Side-chain replacements in a minibinder against Nocardia EspG

The target was the ESX secretion-associated protein EspG from Nocardia.

Target sequence: MASWSFDEEEFAALWFGPANDRMLYPLDYLSRFGHVNERDQFWSRVRQEYSERGRLSWNEADLLRRAFTVLTDPEVWAEIHGVSDQAGPIRVAAARHDRHAALAMQFTRRSRIELSITAADRLPERLTMLLPEQPPGTRPAQAFVAADLYPERQPILRYTGESTPLQRYRELIRRPATGAGVVTVFRGPRRQGLRPPRKVGTVRWYDIEGDGRYMETGSRTITVRPADTPTIRGAVTRLLDHALLEFRDYMEDSAELTPQRVVDAPPGPATPGLRPATPS

Starting minibinder: MSDFDLLLELFSEYDIDLREFIKEVKEEFRESGDSSSLSFLEIYFLFRLYFGDDLDYDEDRVLFKFMDFLIDKFSSGGDSDDIDFADFYR

The two are predicted to dock like this:
Amino acid sequence: MASWSFDEEEFAALWFGPANDRMLYPLDYLSRFGHVNERDQFWSRVRQEYSERGRLSWNEADLLRRAFTVLTDPEVWAEIHGVSDQAGPIRVAAARHDRHAALAMQFTRRSRIELSITAADRLPERLTMLLPEQPPGTRPAQAFVAADLYPERQPILRYTGESTPLQRYRELIRRPATGAGVVTVFRGPRRQGLRPPRKVGTVRWYDIEGDGRYMETGSRTITVRPADTPTIRGAVTRLLDHALLEFRDYMEDSAELTPQRVVDAPPGPATPGLRPATPS
Amino acid sequence: MSDFDLLLELFSEYDIDLREFIKEVKEEFRESGDSSSLSFLEIYFLFRLYFGDDLDYDEDRVLFKFMDFLIDKFSSGGDSDDIDFADFYR
């Protein structure tokens, strides 16, 4: 598989186009060009450079275009928003389509974007490799009803001398932390007119100083448990597999009602064998 | 609709006073000390307490953007209670 490192404007040049009019969330981007003509000239040079007419072999250029196609039109995608005391902000956009997965990663705001493409079944491993190694936490698994997180709706609780699950959850999250974040999984497509993308679920992690790592999952019933990397990878895998099933059901239903769509290639590197606009 | 307009709609829909919420976030940030991970956790927890987990994609995105914005403002030692939202649009 392959990987590339871009500054944010180089990535923008390859990302923006007819299909993409906003930066790929959660990546952080602000153009350094004050004038659109200068930006467009720079983008044009980047597109040429990242082609087989520039510095890429035909195979490398094909993989790069594939990576941007996967990110533009995924079956399933995931977003990571988090922080590490060692690395600062953690921002990842990842997606899969057919046999491929693509990941765009940014570890400092307004920094370089690391793009990679790999086999689709490696996506959960690739997502969880980003987490620093940590032992599982030492406190037992706890569960509670998510509605108990809304203070203005809770009944007045009498002190009983024993901690409630909510009190134990609050005690855990007020401890010093060295990292935390959330993985959110969606089923495609990214755009459905005015409808927001379909969120399938989340996996949250907390790295607690002097203790270890915890994983939070669930929606109506929330479970927080000690977790190592394989445990988090398993939870992410299950969400991604579920999202893929939801996507396939969605596409079967939509195929009965929706005309066949014409698909444009993303604006990535210049494509070998594609001509410029037909001479008039 | 702008991200700021969506943010205001969310606070109105949930009947949350934006100024009072910012004050509460600031208090949590002060109590977090120097740890950026602890600040993230405490402020993320506040967002979940007020808005829950049932938000759609655009609502989640806007709230994460707002959380990052507040952490930046309070981390830089900026003035406390009157936040200039011009940078939110950047």
């Amino acid at each position: 598989m392959a990987s590339w490192s871009f500054d944010e404007e180089e990535f923008a040049a390859l990302w923006f186009g007819p299909a993409n009019d906003r930066m790929l969330y959660p990546l952080d981007y602000l153009s350094r060009f004050g004038h659109v003509n200068e930006r467009d000239q720079f983008w044009s040079r980047v597109r040429q450079e990242y082609s087989e007419r520039g510095r890429l072999s035909w195979n490398e250029a094909d993989l790069l275009r594939r990576a941007f196609t996967v990110l533009t039109d995924p079956e399933v995608w995931a977003e990571i928003h988090g922080v590490s005391d060692q690395a600062g902000p953690i921002r990842v956009a990842a997606a899969r389509h057919d046999r491929h997965a693509a990941l765009a990663m940014q570890f400092t705001r307004r920094s370089r974007i690391e793009l990679s493409i790999t086999a689709a079944d490696r996506l959960p491993e690739r997502l969880t490799m980003l987490l620093p190694e940590q032992p599982p936490g030492t406190r037992p698994a706890q569960a509670f009803v998510a509605a108990d997180l809304y203070p203005e709706r809770q009944p007045i609780l009498r002190y009983t001398g024993e901690s409630t699950p909510l009190q134990r959850y609050r005690e855990l999250i007020r401890r010093p932390a060295t990292g935390a974040g959330v993985v959110t999984v969606f089923r495609g497509p990214r755009r459905q007119g005015l409808r927001p993308p379909r969120k399938v679920g989340t996996v949250r992690w907390y790295d607690i100083e002097g203790d270890g790592r915890y994983m939070e999952t669930g929606s109506r019933t929330i479970t927080v448990r000690p977790a190592d990397t394989p445990t988090i990878r398993g939870a992410v895998t299950r969400l991604l597999d579920h999202a893929l099933l939801e996507f396939r059901d969605y596409m079967e239903d939509s195929a009965e009602l929706t005309p066949q769509r014409v698909v444009d290639a993303p604006p990535g590197p210049a494509t070998p064998g594609l001509r410029p606009a037909t001479p008039s | 609709m702008s991200d700021f307009d969506l943010l205001l709609e969310l606070f109105s829909e949930y009947d949350i006073d934006l100024r009072e919420f910012i004050k509460e976030v600031k208090e949590e940030f002060r109590e977090s000390g120097d740890s950026s991970s602890l600040s993230f956790l405490e402020i993320y927890f506040l967002f979940r307490l007020y808005f829950g987990d049932d938000l759609d994609y655009d609502e989640d995105r806007v709230l994460f953007k707002f959380m990052d914005f507040l952490i930046d403002k309070f981390s830089s030692g900026g003035d406390s209670d009157d936040i200039d939202f011009a940078d939110f649009y950047r």

All structures and binding outcomes were computed rather than measured.

The first mutant combined p.Asp53Glu and p.Asp60His, and its predicted binding placed it above the starting design. In a binder loop, Asp53 had formed a salt bridge with target Arg204. The longer glutamate kept it and engaged target Lys199 through both its charge and its backbone. In binder helix 4, His60 gave up the aspartate's bridge to that lysine and lay against target strand residues Thr184 and Phe186. Either replacement could have supplied the gain, and this mutant became the parent.

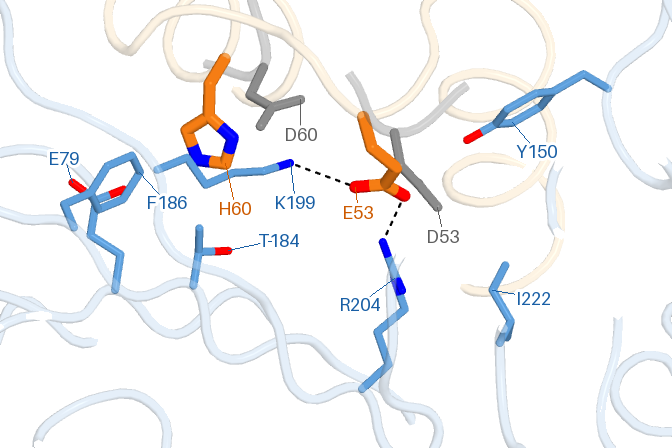
Binder p.Asp53Glu and p.Asp60His with target Thr184, Phe186, Lys199 and Arg204, showing old side chains in gray, new ones in orange and target residues in blue. Each close-up shows one of several predicted models, with close polar atoms joined by dashes; a bond that most other predictions lack is treated as absent in the text.

Once p.Phe45Trp and p.Arg61Gln were made, the modelled interaction was undermined. Phe45, in binder helix 3, had nestled among target Leu166, Tyr169, Arg170 and Ile173, whereas tryptophan reached only Tyr169 and Ile173. Binder Gln61 exchanged a like-charge approach to target Arg22 for a hydrogen bond, which looked helpful, so a poor fit of the larger ring seemed the likelier cause. Neither replacement was kept.

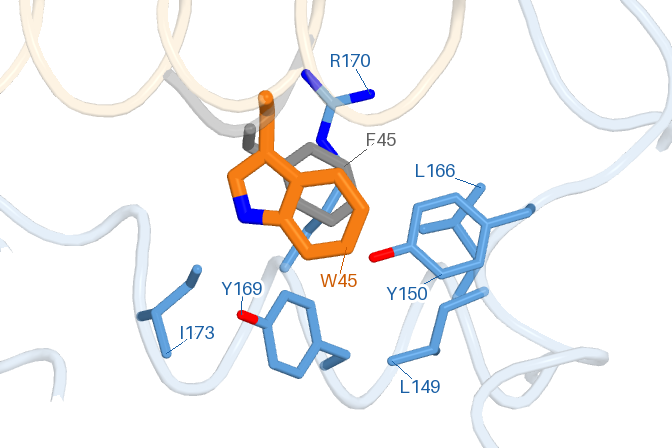
Binder p.Phe45Trp with target Leu166, Tyr169, Arg170 and Ile173.

With p.Leu38Ser, recognition of the target was predicted to improve. The leucine in binder helix 3 had leaned on target Arg174, while serine hydrogen-bonded to the backbone of Ala177 in a target loop. Binder Leu41 also gained contact with that alanine. A small polar residue probably seated the helix better against the loop, outweighing the salt bridges lost by binder Glu28 and Glu31. This mutant became the parent.

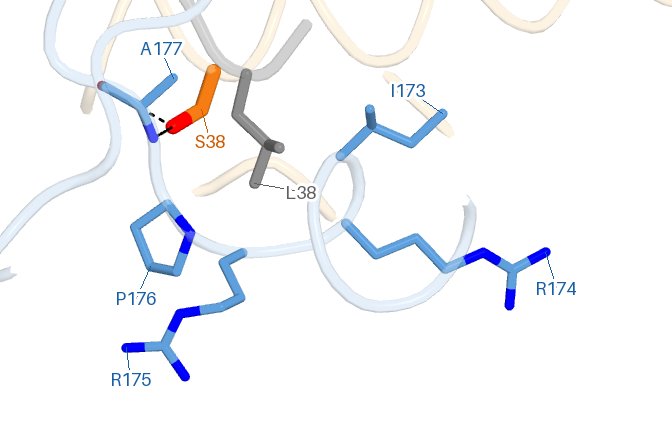
Binder p.Leu38Ser with target Arg174, Pro176 and Ala177.

Prediction placed the mutant carrying p.Arg48Phe and p.Asp68Asn below the parent. Arg48, in binder helix 3, had hydrogen-bonded to target Tyr169 and paired with target Glu216, but phenylalanine merely rested on target Ile222. In binder helix 4, Asn68 lost the aspartate's hydrogen bond to target His81 and its salt bridge with target Arg91. Both replacements removed a charge that had a partner, so either could have been costly, and both were dropped.

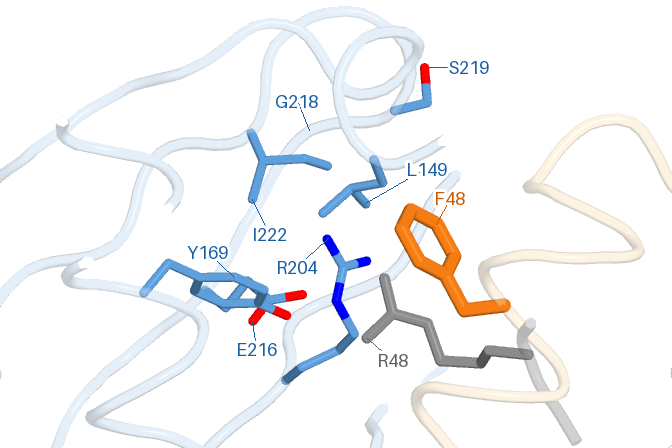
Binder p.Arg48Phe with target Tyr169, Arg204, Glu216 and Ile222.

After p.Arg61Met and p.Arg90Asn, the computed interaction remained about as in the parent. Met61, in binder helix 4, still lay against target Tyr25 but left target Arg22, while the binder's terminal Asn90 only grazed target Leu30, where arginine had packed. Neither binder arginine appeared essential, but the parent was retained.

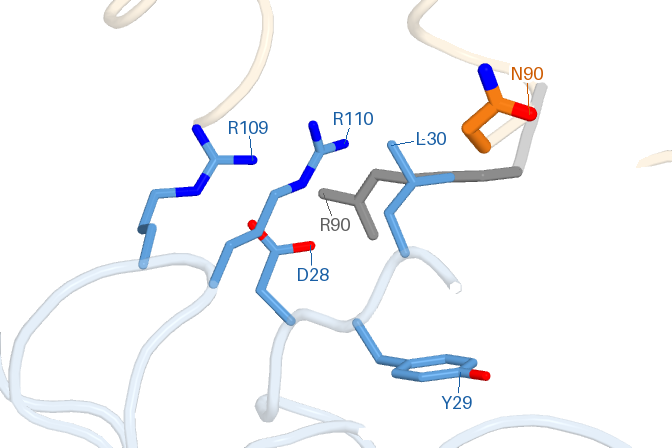
Binder p.Arg90Asn with target Tyr29, Leu30 and Arg110.

With p.Glu53Gln and p.Asp68Tyr, recognition was expected to deteriorate. Binder Gln53 preserved the backbone hydrogen bond to target Lys199 but lost the salt bridges to target Lys199 and Arg204, along with the parent's hydrogen bond to target Tyr150. Binder Tyr68 lay against target His81 and Arg91 and bonded to the backbone of target Gly82. These contacts apparently could not make up for the missing negative charges, and the mutant was set aside.

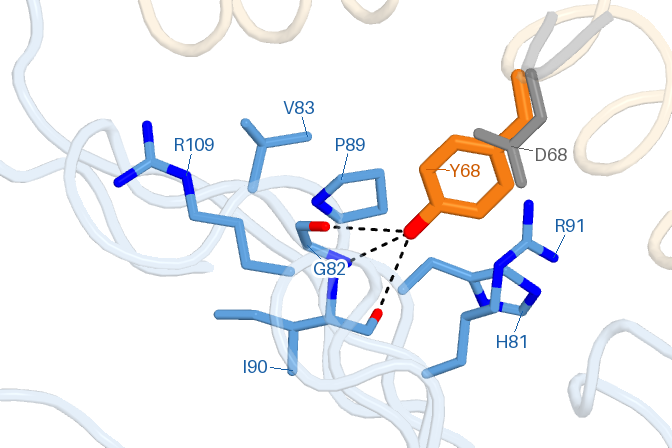
Binder p.Asp68Tyr with target His81, Gly82 and Arg91.

The single replacement p.Glu53Ile fell far below the parent in predicted binding and was discarded. Isoleucine retained only the backbone bond to target Lys199, and binder Asp58 lost its bridge to target Arg22. With no second replacement involved, this pointed to the glutamate side chain, whose charge presumably suited the neighbouring Lys199 and Arg204 of the target.

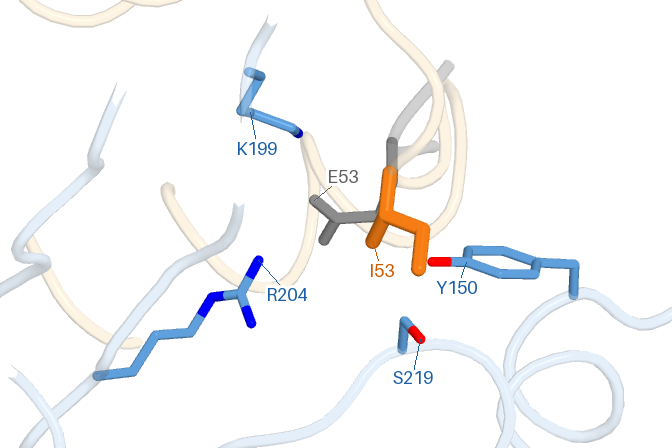
Binder p.Glu53Ile with target Tyr150, Lys199 and Arg204.

Once p.Leu41Val and p.Asp72Glu were introduced, the modelled interaction was essentially preserved. Val41, in binder helix 3, held on to target Ile173 and Tyr206 but no longer reached target Ala177 and Ala180. Glu72, in binder helix 4, lost touch with target Arg109. These contacts were perhaps minor, or offset by a new salt bridge between binder Glu42 and target Arg174. The parent stayed.

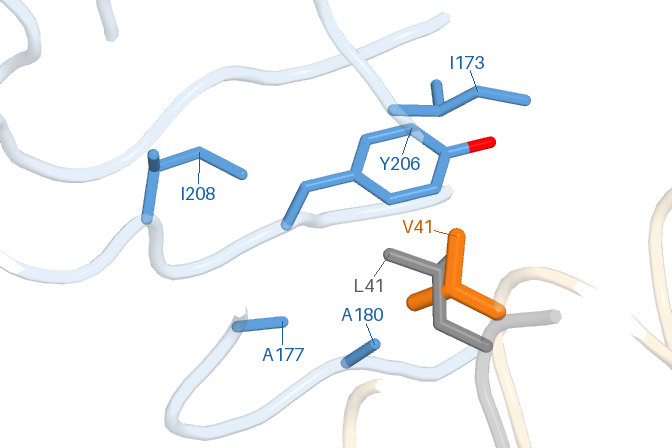
Binder p.Leu41Val with target Ile173, Ala177, Ala180 and Tyr206.

When p.Leu41Val came with p.Glu53Trp, predicted recognition deteriorated sharply. The valine made the same contacts as before, while binder Trp53 lost the glutamate's side-chain interactions with target Tyr150, Lys199 and Arg204. Since valine had just been tolerated, the tryptophan was probably responsible, its bulk no substitute for charge. The pair was rejected.

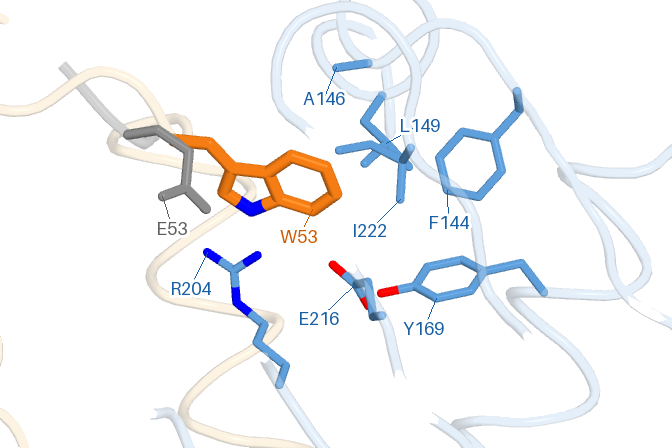
Binder p.Glu53Trp with target Leu149, Tyr169, Arg204 and Ile222.

The calculation placed p.Tyr44Lys level with the parent. Tyr44, in binder helix 3, had touched target Val182 and hydrogen-bonded to target Arg204. Lysine kept the valine contact and bonded to target His81 instead. Its long aliphatic stem and polar tip seemed to make an even trade, and it was not carried forward.

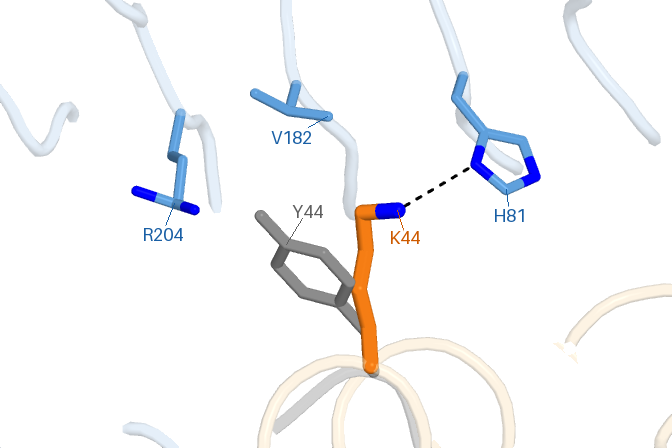
Binder p.Tyr44Lys with target His81, Val182 and Arg204.

After p.Tyr14Pro and p.Phe64Val, the predicted interaction was weakened. Phe64, in binder helix 4, had spanned target Tyr25, His81 and Val182, and the smaller valine fell short of Val182. Binder Tyr14 had only brushed target Arg153, but proline could have disturbed helix 1 of the binder. Lost packing and a strained fold could not be told apart, and neither replacement was kept.

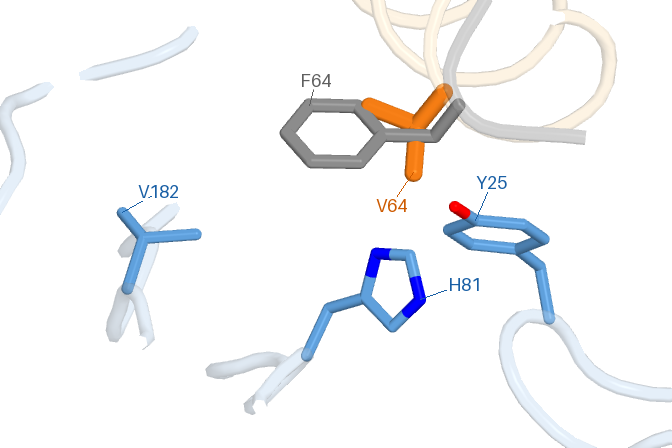
Binder p.Phe64Val with target Tyr25, His81 and Val182.

With p.Ser37Pro and p.Arg90Gln, recognition was predicted to continue much as before. Ser37, early in binder helix 3, had hydrogen-bonded to target loop residues Asp85, Thr178 and Gly179. Proline lost those bonds but packed more broadly, reaching target Val83 and Ser84, which may have compensated. Binder Gln90 maintained the contact with target Leu30. The parent was unchanged.

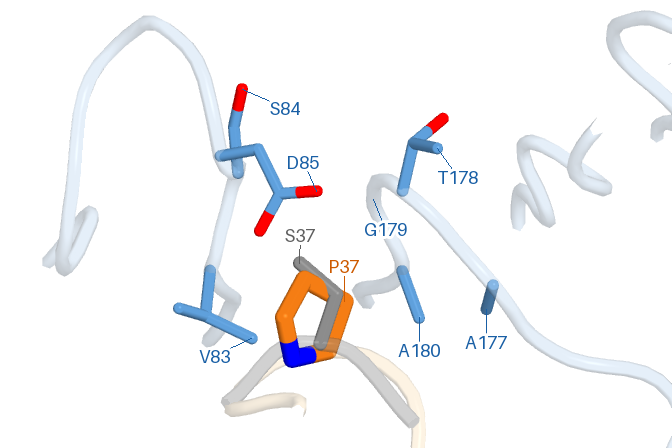
Binder p.Ser37Pro with target Val83, Asp85, Thr178 and Gly179.

Computed binding put the mutant with p.Phe40Ile and p.Arg48Glu far below the parent. Phe40, in binder helix 3, had covered target strand residues His81, Gly82, Val83, Ala180 and Gly181, of which isoleucine reached only Val83. Binder Glu48 gained a salt bridge with target Arg204, but lost the bond to target Tyr169 and faced the like charge of target Glu216. Both the missing ring and the reversed charge were plausible causes, and the mutant was dropped.

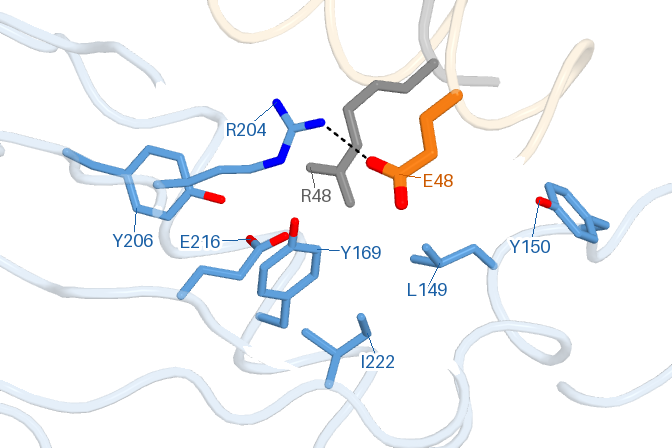
Binder p.Arg48Glu with target Tyr169, Arg204 and Glu216.

Once p.Glu53Ile was combined with p.Lys65Arg, the modelled interaction was severely undermined. Binder Ile53 touched target Ser219 but again lacked the glutamate's salt bridges. Position 65, in binder helix 4, only skimmed target Tyr25 with either side chain. The result resembled that of isoleucine alone, suggesting that arginine offered no rescue, and the parent stood.

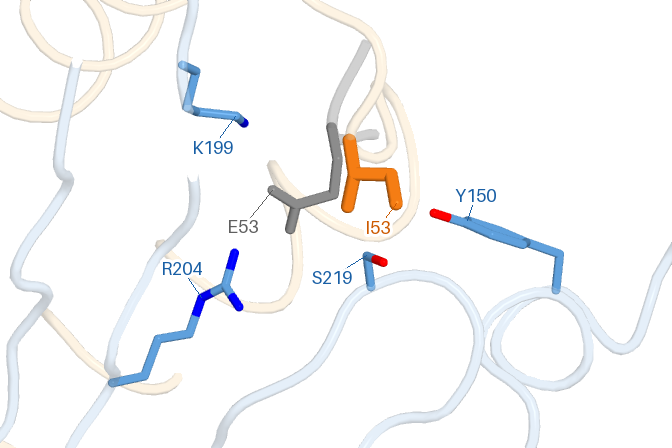
Binder p.Glu53Ile with target Tyr150, Lys199, Arg204 and Ser219.

With p.Ser35Asn and p.Asp72Tyr, expected recognition was largely unaltered. Asn35, in a binder loop, kept the hydrogen bond to the backbone of target Ala177 but lost that to target Asp85. Binder Tyr72 rested on target Arg109 as aspartate had. Both positions seemed permissive, and neither replacement was adopted.

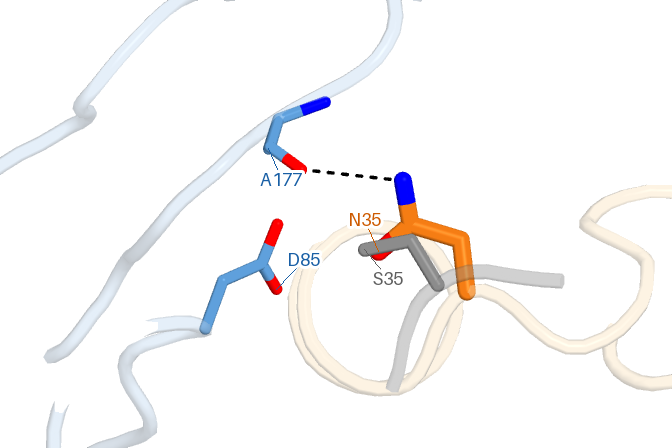
Binder p.Ser35Asn with target Asp85 and Ala177.

Prediction placed the combination of p.Phe40Tyr and p.Tyr89Asp above the parent. Binder Tyr40 kept most of the phenylalanine's packing and added hydrogen bonds to the side chain and backbone of target His81. Binder Glu28 and Glu42 also gained salt bridges with target Arg174. Position 89, in binder helix 5, had no lasting target contact before or after. The new hydroxyl was the more direct explanation, although an indirect effect of Asp89 remained possible. Both replacements entered the parent.

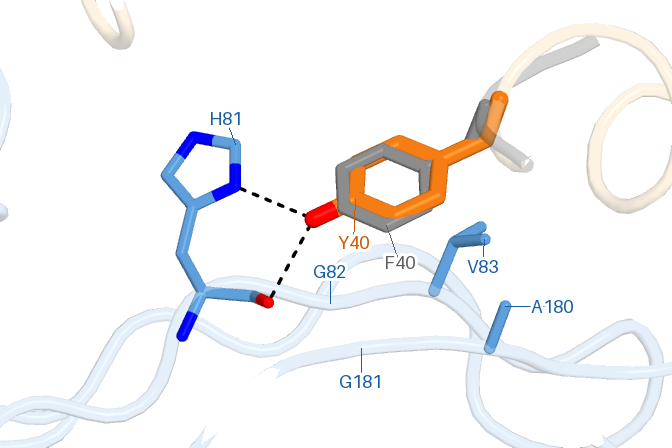
Binder p.Phe40Tyr with target His81, Gly82, Val83 and Ala180.

After p.Ser38Leu and p.Tyr57Arg, the computed interaction was greatly weakened. Binder Leu38 lay against target Pro176 and Ala177 without serine's hydrogen bond, reversing an earlier favorable replacement. Tyr57, in binder helix 4, had packed against target Trp77 and Phe186 and bonded to target Glu79. Arginine paired with that glutamate, but lost the tryptophan contact and approached the like charge of target Arg190. Both replacements may have contributed, and neither was kept.

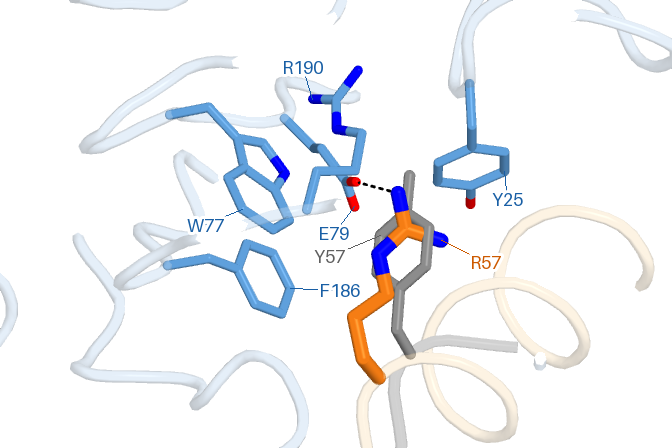
Binder p.Tyr57Arg with target Trp77, Glu79, Phe186 and Arg190.

The best design carried p.Leu38Ser, p.Phe40Tyr, p.Asp53Glu, p.Asp60His and p.Tyr89Asp. Its predicted binding was far better than that of the starting design, and its interface was modelled with confidence.

Final minibinder: MSDFDLLLELFSEYDIDLREFIKEVKEEFRESGDSSSSSYLEIYFLFRLYFGEDLDYDEHRVLFKFMDFLIDKFSSGGDSDDIDFADFDR

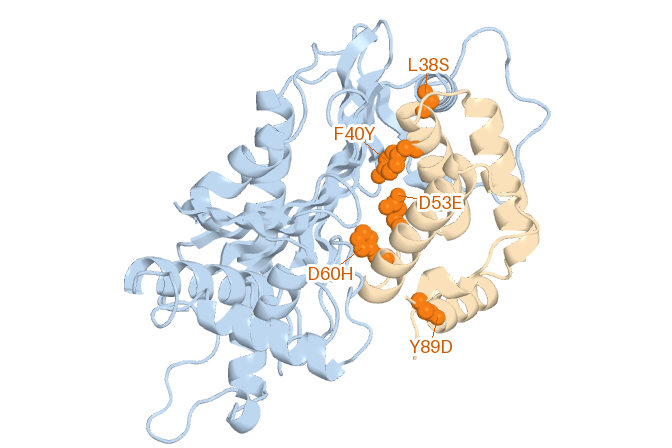
The final complex, with the target in pale blue, the binder in pale orange and side chains that differ from the start as orange spheres.

Overall, the predictions favored an interface carried by binder helices 3 and 4 and the loop between them. The clearest preferences were for glutamate at binder position 53, facing target Tyr150, Lys199 and Arg204, and for a small hydrogen-bonding serine at 38, against the backbone of target Ala177. Paired replacements gave less direct support to binder Tyr40 over the target strand around His81, binder His60 beside target Phe186, and binder Arg48 and Asp68 opposite target Glu216 and Arg91, respectively. They also supported keeping the aromatic rings of binder Phe45, Tyr57 and Phe64.

Binder positions 35, 37, 41, 44, 61, 72 and 90 accepted replacements with little net predicted effect. The predictions argued most firmly against an uncharged residue at binder position 53, especially a hydrophobic one. With less certainty, they disfavored removing the charge at 48 or 68, losing the ring at 40, 57 or 64, enlarging it at 45, or putting proline at 14 in helix 1.